Designing a minibinder against an NDUFAF4 family protein

A methionine, with its long and greasy side chain, sits among charged and polar neighbours on a helix of our target, an NDUFAF4 family protein from Eubacteriales. Farther along that helix come a pair of leucines and a histidine, and a nearby strand and loops complete the site. Every structure and outcome described here is a computed prediction, and none was measured in an experiment.

The target sequence, which may be a single domain of the protein, is: MRHLVFQVKENEIEPCHYLKCPADGRYEKAEQSDMEIQRFLLWAHKAGLLKVWGSRRFALEPDAAHKVLAPKYPAFLSAVQALSAVTPEVFERDDRLLDNLQIDLKHAVAGPQAYYILLEKQAPIPFERFLRVAKPEQTYYIGGVVLTFRD

The starting binder, 64 residues long, is: GSYEFIAWYKEAQRVTFMSALRQIKRLREAGESQEKVDAVKDFAKEIMDEAQELIDENEAKLNQ

The binder meets the site with two helices. On the first, Phe5 and Tyr9 lie against the target's His45, Trp8 covers the target's Leu41, Leu42, His45, Val52 and Gly54, and Arg22 forms a salt bridge with the target's Asp34. On the second, Phe43 and Ile47 rest on that methionine, Met35, and on the target's Arg39. Each trial applies one or more swaps to the baseline, the best design so far.

What happens when the binder takes E11D and A12E on its first helix and E46D on its second? It suffers a large predicted loss. Before the swaps, Glu11 grazes the target's Ser55, Ala12 sits lightly by its Gln38 and Leu42, and Glu46 pairs with its Arg39. Afterwards the binder cannot be placed reliably, so there are no new contacts to read. A charge beside a leucine could be costly, as could a shortened salt bridge partner, but the swaps cannot be judged separately.

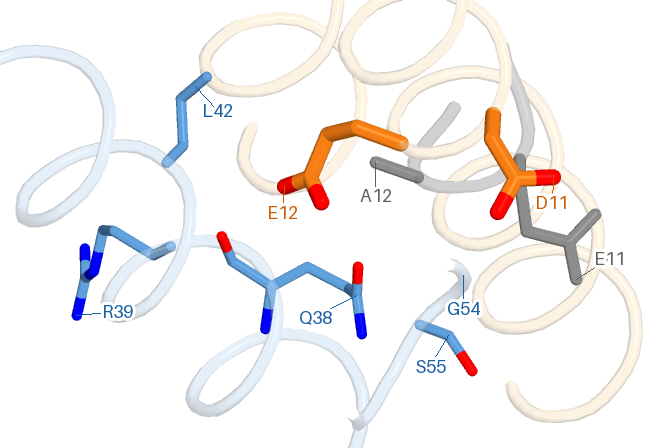
The binder's A12E and E11D near the target's Gln38, Leu42 and Ser55, with old side chains gray, new ones orange and target residues blue. Here and below, any dashes link polar atoms that lie close in one sampled model; some don't hold up in repeat predictions, and the text doesn't count them.

How does the binder fare with W8M, which puts a flexible chain in place of a double ring? It outperforms the baseline in silico, and Met8 is carried forward. Methionine keeps the target's Leu42, His45 and Val52, while giving up Leu41 and Gly54, including a hydrogen bond to the Gly54 backbone. Meanwhile the binder's Tyr9 reaches Leu42, and its Glu11 settles against Gly54 and Ser55. A smaller hydrophobic residue may let its neighbours sit closer to the target.

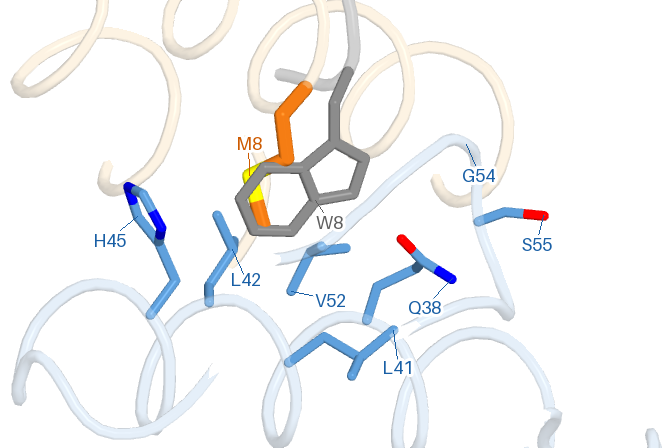
W8M beside the target's Leu41, Leu42, His45, Val52 and Gly54.

What comes of combining F5S, F43K and E53A? The result is a far poorer predicted binder. Ser5 hydrogen bonds to the target's His45 where the phenylalanine used to lean, and the binder's Met8 loses touch with that histidine. Lys43 gains a hydrogen bond to the target's Gln32 and a salt bridge to Glu36, but leaves Met35 and brings its positive charge near Arg39. Position 53 makes no lasting contact either way. The new polar bonds may not repay the lost nonpolar contact, though no single swap can be blamed.

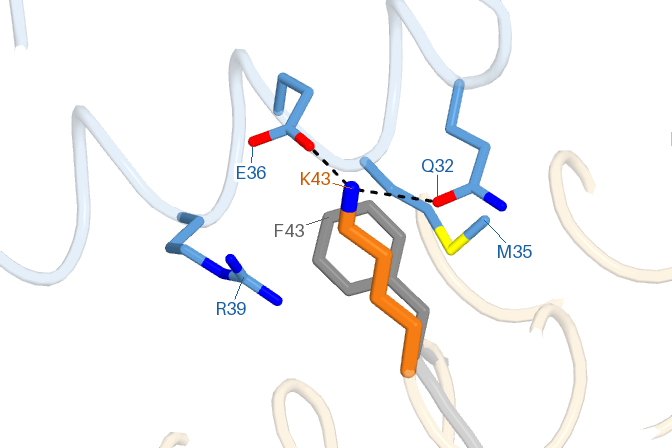
F43K among the target's Gln32, Met35, Glu36 and Arg39.

Is the picture different with F43I alone, on the second helix? This too underperforms in silico by a wide margin. The binder's Phe43 spans the target's Gln32, Met35, Glu36 and Arg39, whereas isoleucine reaches only Met35. Hydrophobic character is apparently not enough here, and a short, branched side chain probably lacks the necessary reach.

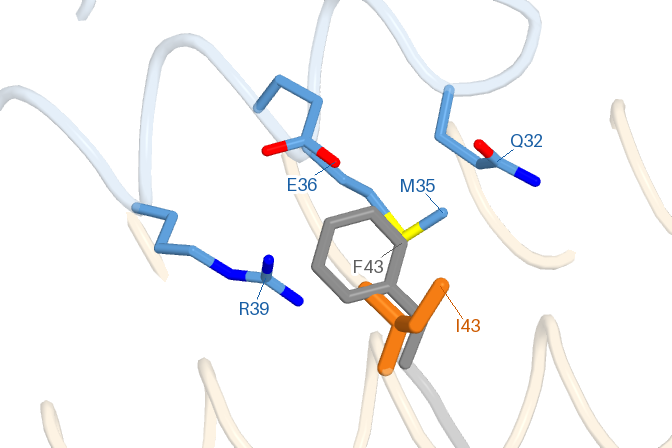
F43I with the target's Gln32, Met35, Glu36 and Arg39.

And if F5S and F43K come together with Y9A? The design is a better predicted binder, and all three swaps enter the baseline. Ala9 gives up the tyrosine's hydrogen bond to the target's His45 and only brushes Leu42, while Ser5 both bonds to His45 and nestles against it. Lys43 again pairs with the target's Gln32 and Glu36, still near Arg39, but this time it also lies on Met35, as do the binder's Ser19 and Ala44.

The earlier trial with F5S and F43K differs only in keeping Tyr9 and carrying E53A. Removing the tyrosine may let the helices seat more closely, although keeping Glu53 could also matter.

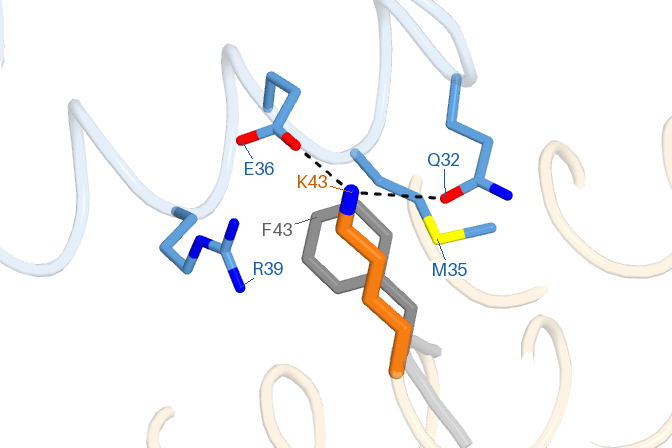
F43K, here made with F5S and Y9A, facing the target's Gln32, Met35, Glu36 and Arg39.

What does Q23S do, farther along the binder's first helix? It leaves predicted binding about the same, so Gln23 stays. Glutamine rests against the target's Gln32, and serine hydrogen bonds to it instead. Exchanging one modest contact for another at the edge of the site seems to matter little.

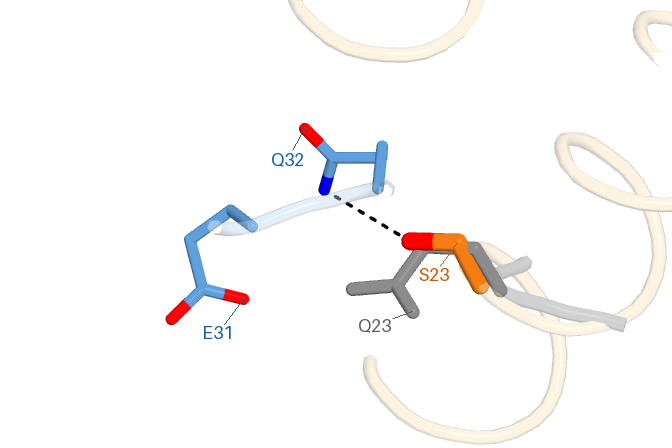
Q23S near the target's Glu31 and Gln32.

How about A12Q, S19E and A51G together? They bring a large predicted loss. Gln12 hydrogen bonds to the target's Gln38 but drops the alanine's contact with Leu42. Glu19 keeps the serine's contact with Met35 while placing a negative charge beside the target's Asp34, and Gly51 all but lets go of Leu42. The binder's Met8 also loses Leu41, which it touches in the current baseline. Charge repulsion, thinner cover over the leucines and glycine's tendency to loosen a helix could all contribute.

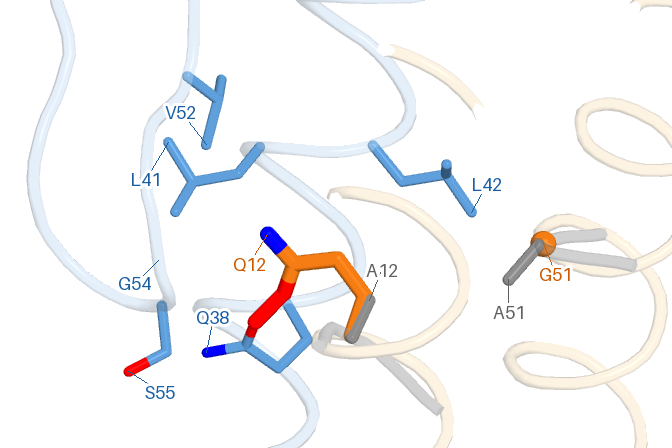
A12Q and A51G around the target's Gln38, Leu41 and Leu42.

What if position 23 takes a positive charge, through Q23R? Predicted binding is essentially unchanged, and the swap is not kept. Arginine leaves the target's Gln32 for a salt bridge with Glu31. Such a pair on a loop is probably well exposed to water, which would explain why it adds so little.

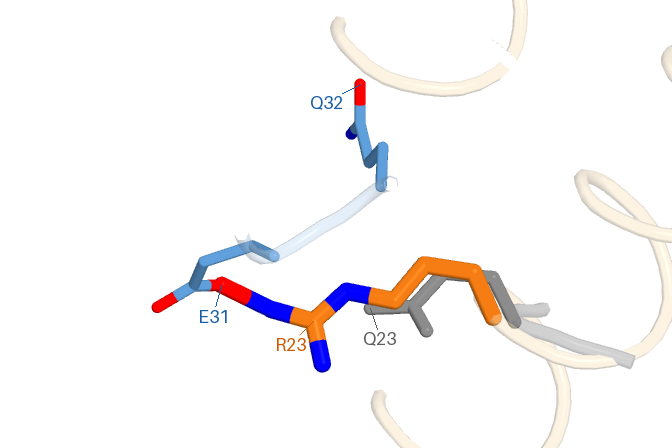
Q23R beside the target's Glu31 and Gln32.

Where does the design stand with S2L plus two reversions, M8W and K43F? It underperforms the baseline in silico. Position 2 stays clear of the target. Trp8 adds the target's Trp53 and Gly54 to the methionine's contacts, and Phe43 spreads from Gln32 to Arg39 without the lysine's polar bonds. However, the binder's Ser5 loses His45 and its Glu11 loses Gly54. The big rings may gain contact at their neighbours' expense, though their effects are not separated here.

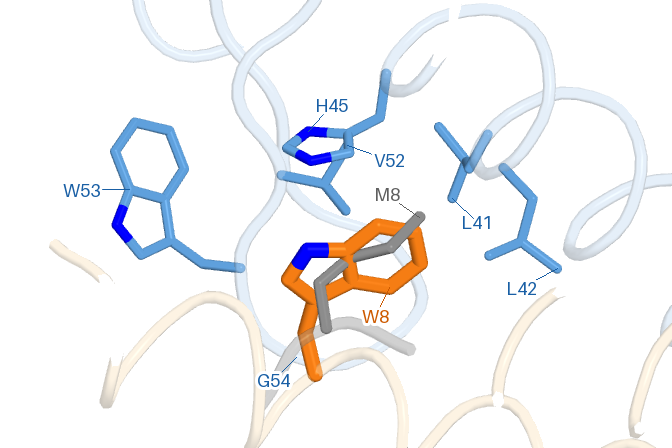
M8W against the target's Leu41, Leu42, His45, Val52, Trp53 and Gly54.

What does A12R do on its own? It makes a poorer predicted binder. Alanine fits against the target's Gln38 and Leu42, while arginine keeps Leu42 and hydrogen bonds to Gln38 and the Gly54 backbone. Yet the binder's Met8 comes away from Leu41 and Leu42, and its Glu11 from Ser55. The long side chain seems to displace contacts worth more than its new bonds.

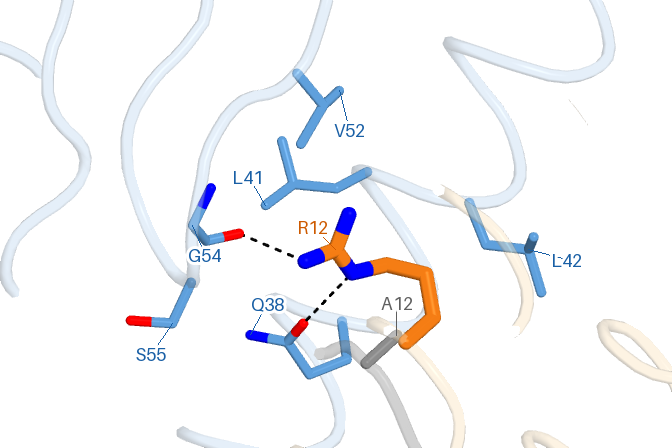
A12R among the target's Gln38, Leu41, Leu42 and Gly54.

How does an aromatic ring do at the same position, with A12F? The predicted loss is large. Phe12 extends beyond the alanine's contacts to the target's Leu41 and Val52, but the binder's Met8 again loses both leucines, and Ser5 sits less snugly on His45. Since a charged and a hydrophobic replacement both unseat Met8, size is the likely problem at position 12.

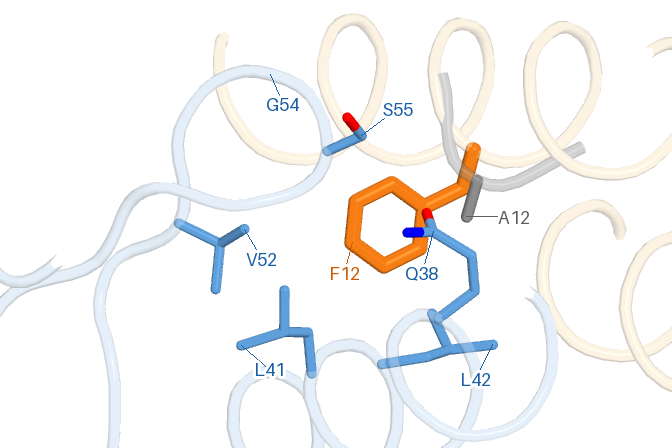
A12F among the target's Gln38, Leu41, Leu42 and Val52.

What about a single ring at position 8, with M8F? It performs about level with the baseline in silico, and Met8 remains. Phenylalanine covers the same target residues as methionine: Leu41, Leu42, His45 and Val52. The binder's Ser19, Lys43 and Ala44 slip off Met35, with no clear net cost. This patch appears to accept either side chain, while tryptophan may be bulkier than suits it.

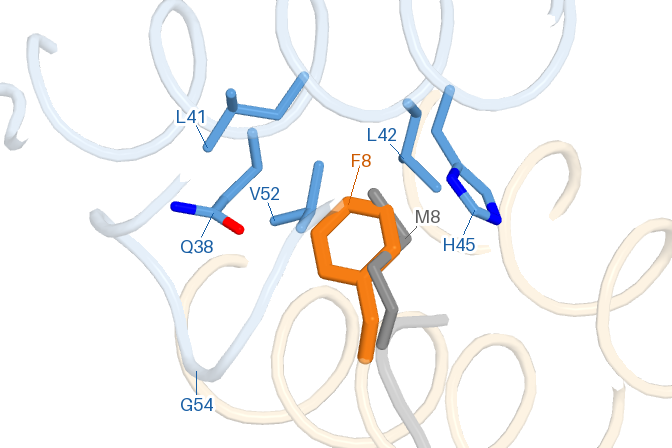
M8F beside the target's Leu41, Leu42, His45 and Val52.

What follows from S5N, S19Y and I47L? The design underperforms badly in silico. Asn5 keeps the hydrogen bond to the target's His45 but not the close fit. Tyr19 spreads beyond Met35 to the target's Gln32 and Asp34 and bonds to the Ser33 backbone, while Leu47 adds Gln38 to the isoleucine's contacts with Met35 and Arg39. Elsewhere, the binder's Ala12 loses Gln38 and Leu42, and its Lys43 loses the bond to Gln32. Added bulk may be shifting the binder, but the responsible swap is unknown.

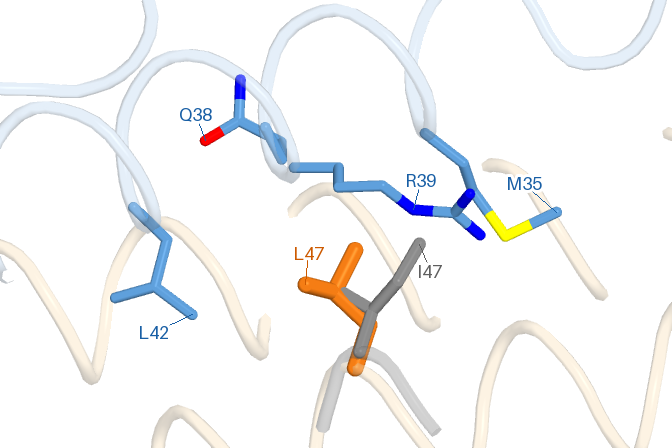
I47L with the target's Met35, Gln38, Arg39 and Leu42.

How do E11D, V40I and I47D play out? They give a much poorer predicted binder. Asp11 keeps the target's Gly54 but not Ser55, and position 40 remains marginal. Asp47 trades the isoleucine's nonpolar contact with the target's Met35 and Arg39 for a salt bridge to Arg39. The binder's Met8, Ala12 and Ser19 also lose hydrophobic partners. A charge beside Met35 is a plausible cause, though it is not tested alone.

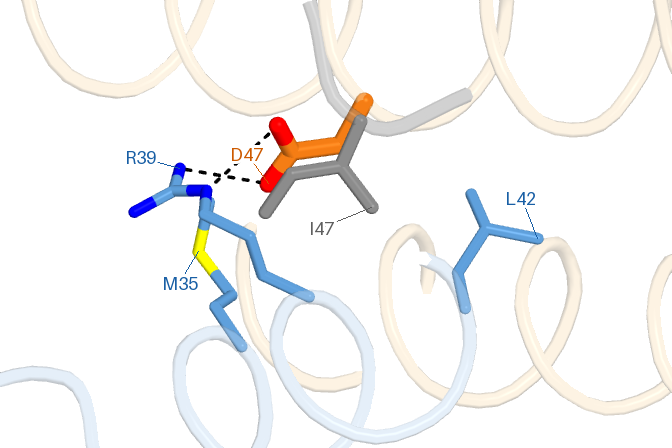
I47D near the target's Met35, Arg39 and Leu42.

What is the effect of E11T, A20I and E53D? Together they produce a predicted loss. Thr11 touches the target's Gly54 and Ser55 just as glutamate does, while Ile20 and Asp53 give up faint contacts with its Met35 and Lys46, respectively. These small changes explain little. More telling, perhaps, is that the binder's Met8 leaves Leu41 and its Ser19 and Ala44 leave Met35.

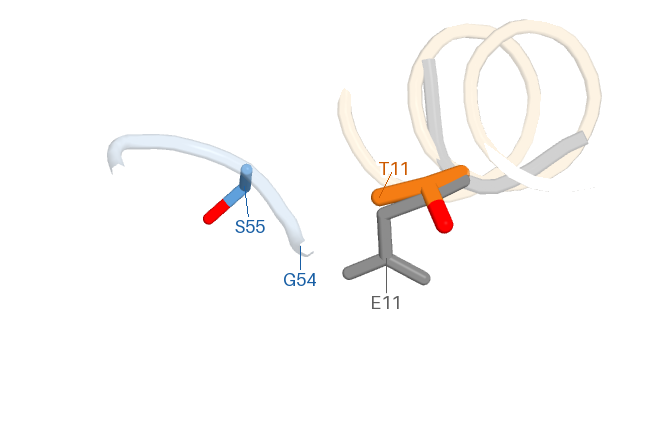
E11T next to the target's Gly54 and Ser55.

What happens when M8F is accompanied by S5K and Q23N? The combination underperforms in silico. Lys5 lies against the target's His45 without the serine's hydrogen bond, while Phe8 and Asn23 keep their predecessors' partners. Because M8F alone is about neutral and position 23 has tolerated other swaps, suspicion falls on Lys5, though this remains an inference.

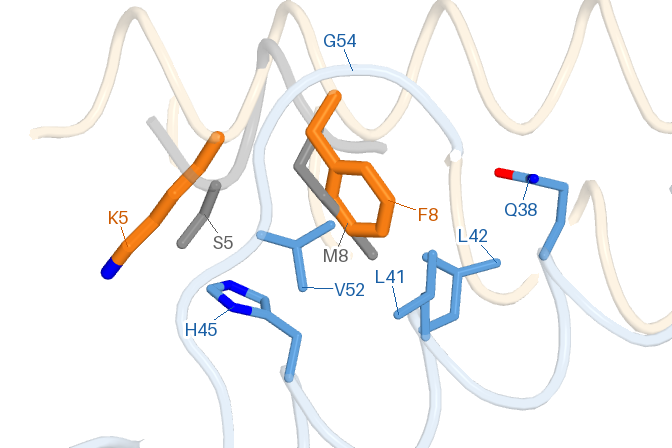
M8F and S5K by the target's Leu41, Leu42, His45 and Val52.

What does removing a charge from the second helix do, with E50Q? Predicted binding hardly moves, and the baseline stands. The binder's Glu50 forms a salt bridge with the target's Lys46 in the starting design, but by now only skims it, and Gln50 is similarly loose beside Arg39. Neither side chain seems to contribute much.

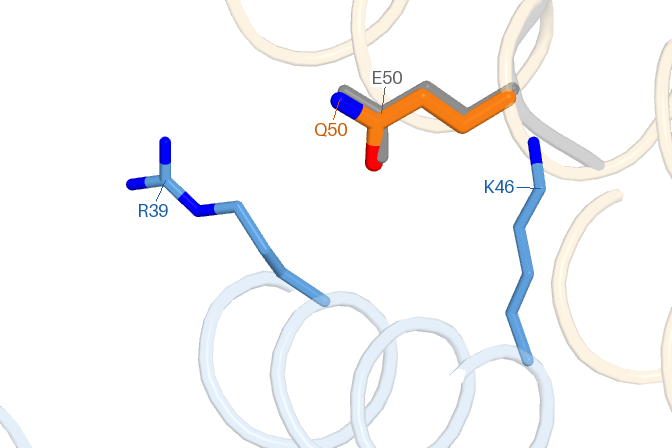
E50Q near the target's Arg39 and Lys46.

The best design overall carries W8M, F5S, Y9A and F43K. It is a far better predicted binder than the start, and its interface is modelled with confidence.

Its sequence is: GSYESIAMAKEAQRVTFMSALRQIKRLREAGESQEKVDAVKDKAKEIMDEAQELIDENEAKLNQ

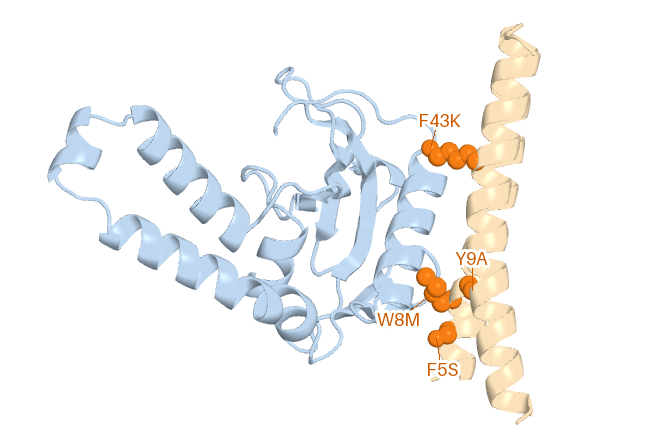
The whole final complex, with the target pale blue, the binder pale orange and the side chains that differ from the start as orange spheres.

For this target, the predictions favor a close fit over two hydrophobic areas. The patch formed by the target's Leu41, Leu42, His45 and Val52 suits methionine at binder position 8, with phenylalanine about as good. Position 12 is best left as alanine, and Ala51 also covers Leu42. Around the target's Met35, the favored design uses Ile47 and the small side chains of Thr16, Ser19 and Ala44.

At the polar edges, the predictions favor Ser5 bonding to the target's His45 and Lys43 reaching its Gln32 and Glu36, but only as a package with Ala9. Arg22 retains its salt bridge to the target's Asp34, though it is never varied, and positions 23 and 50 tolerate the polar swaps tried. The things to avoid are bulk at position 12, tryptophan at 8 and a short, branched residue at 43, and, on weaker evidence from combined swaps, acids at 19 or 47 and a large ring at 19. A new hydrogen bond or salt bridge brings no predicted gain here when it pulls neighbouring residues off the hydrophobic surface.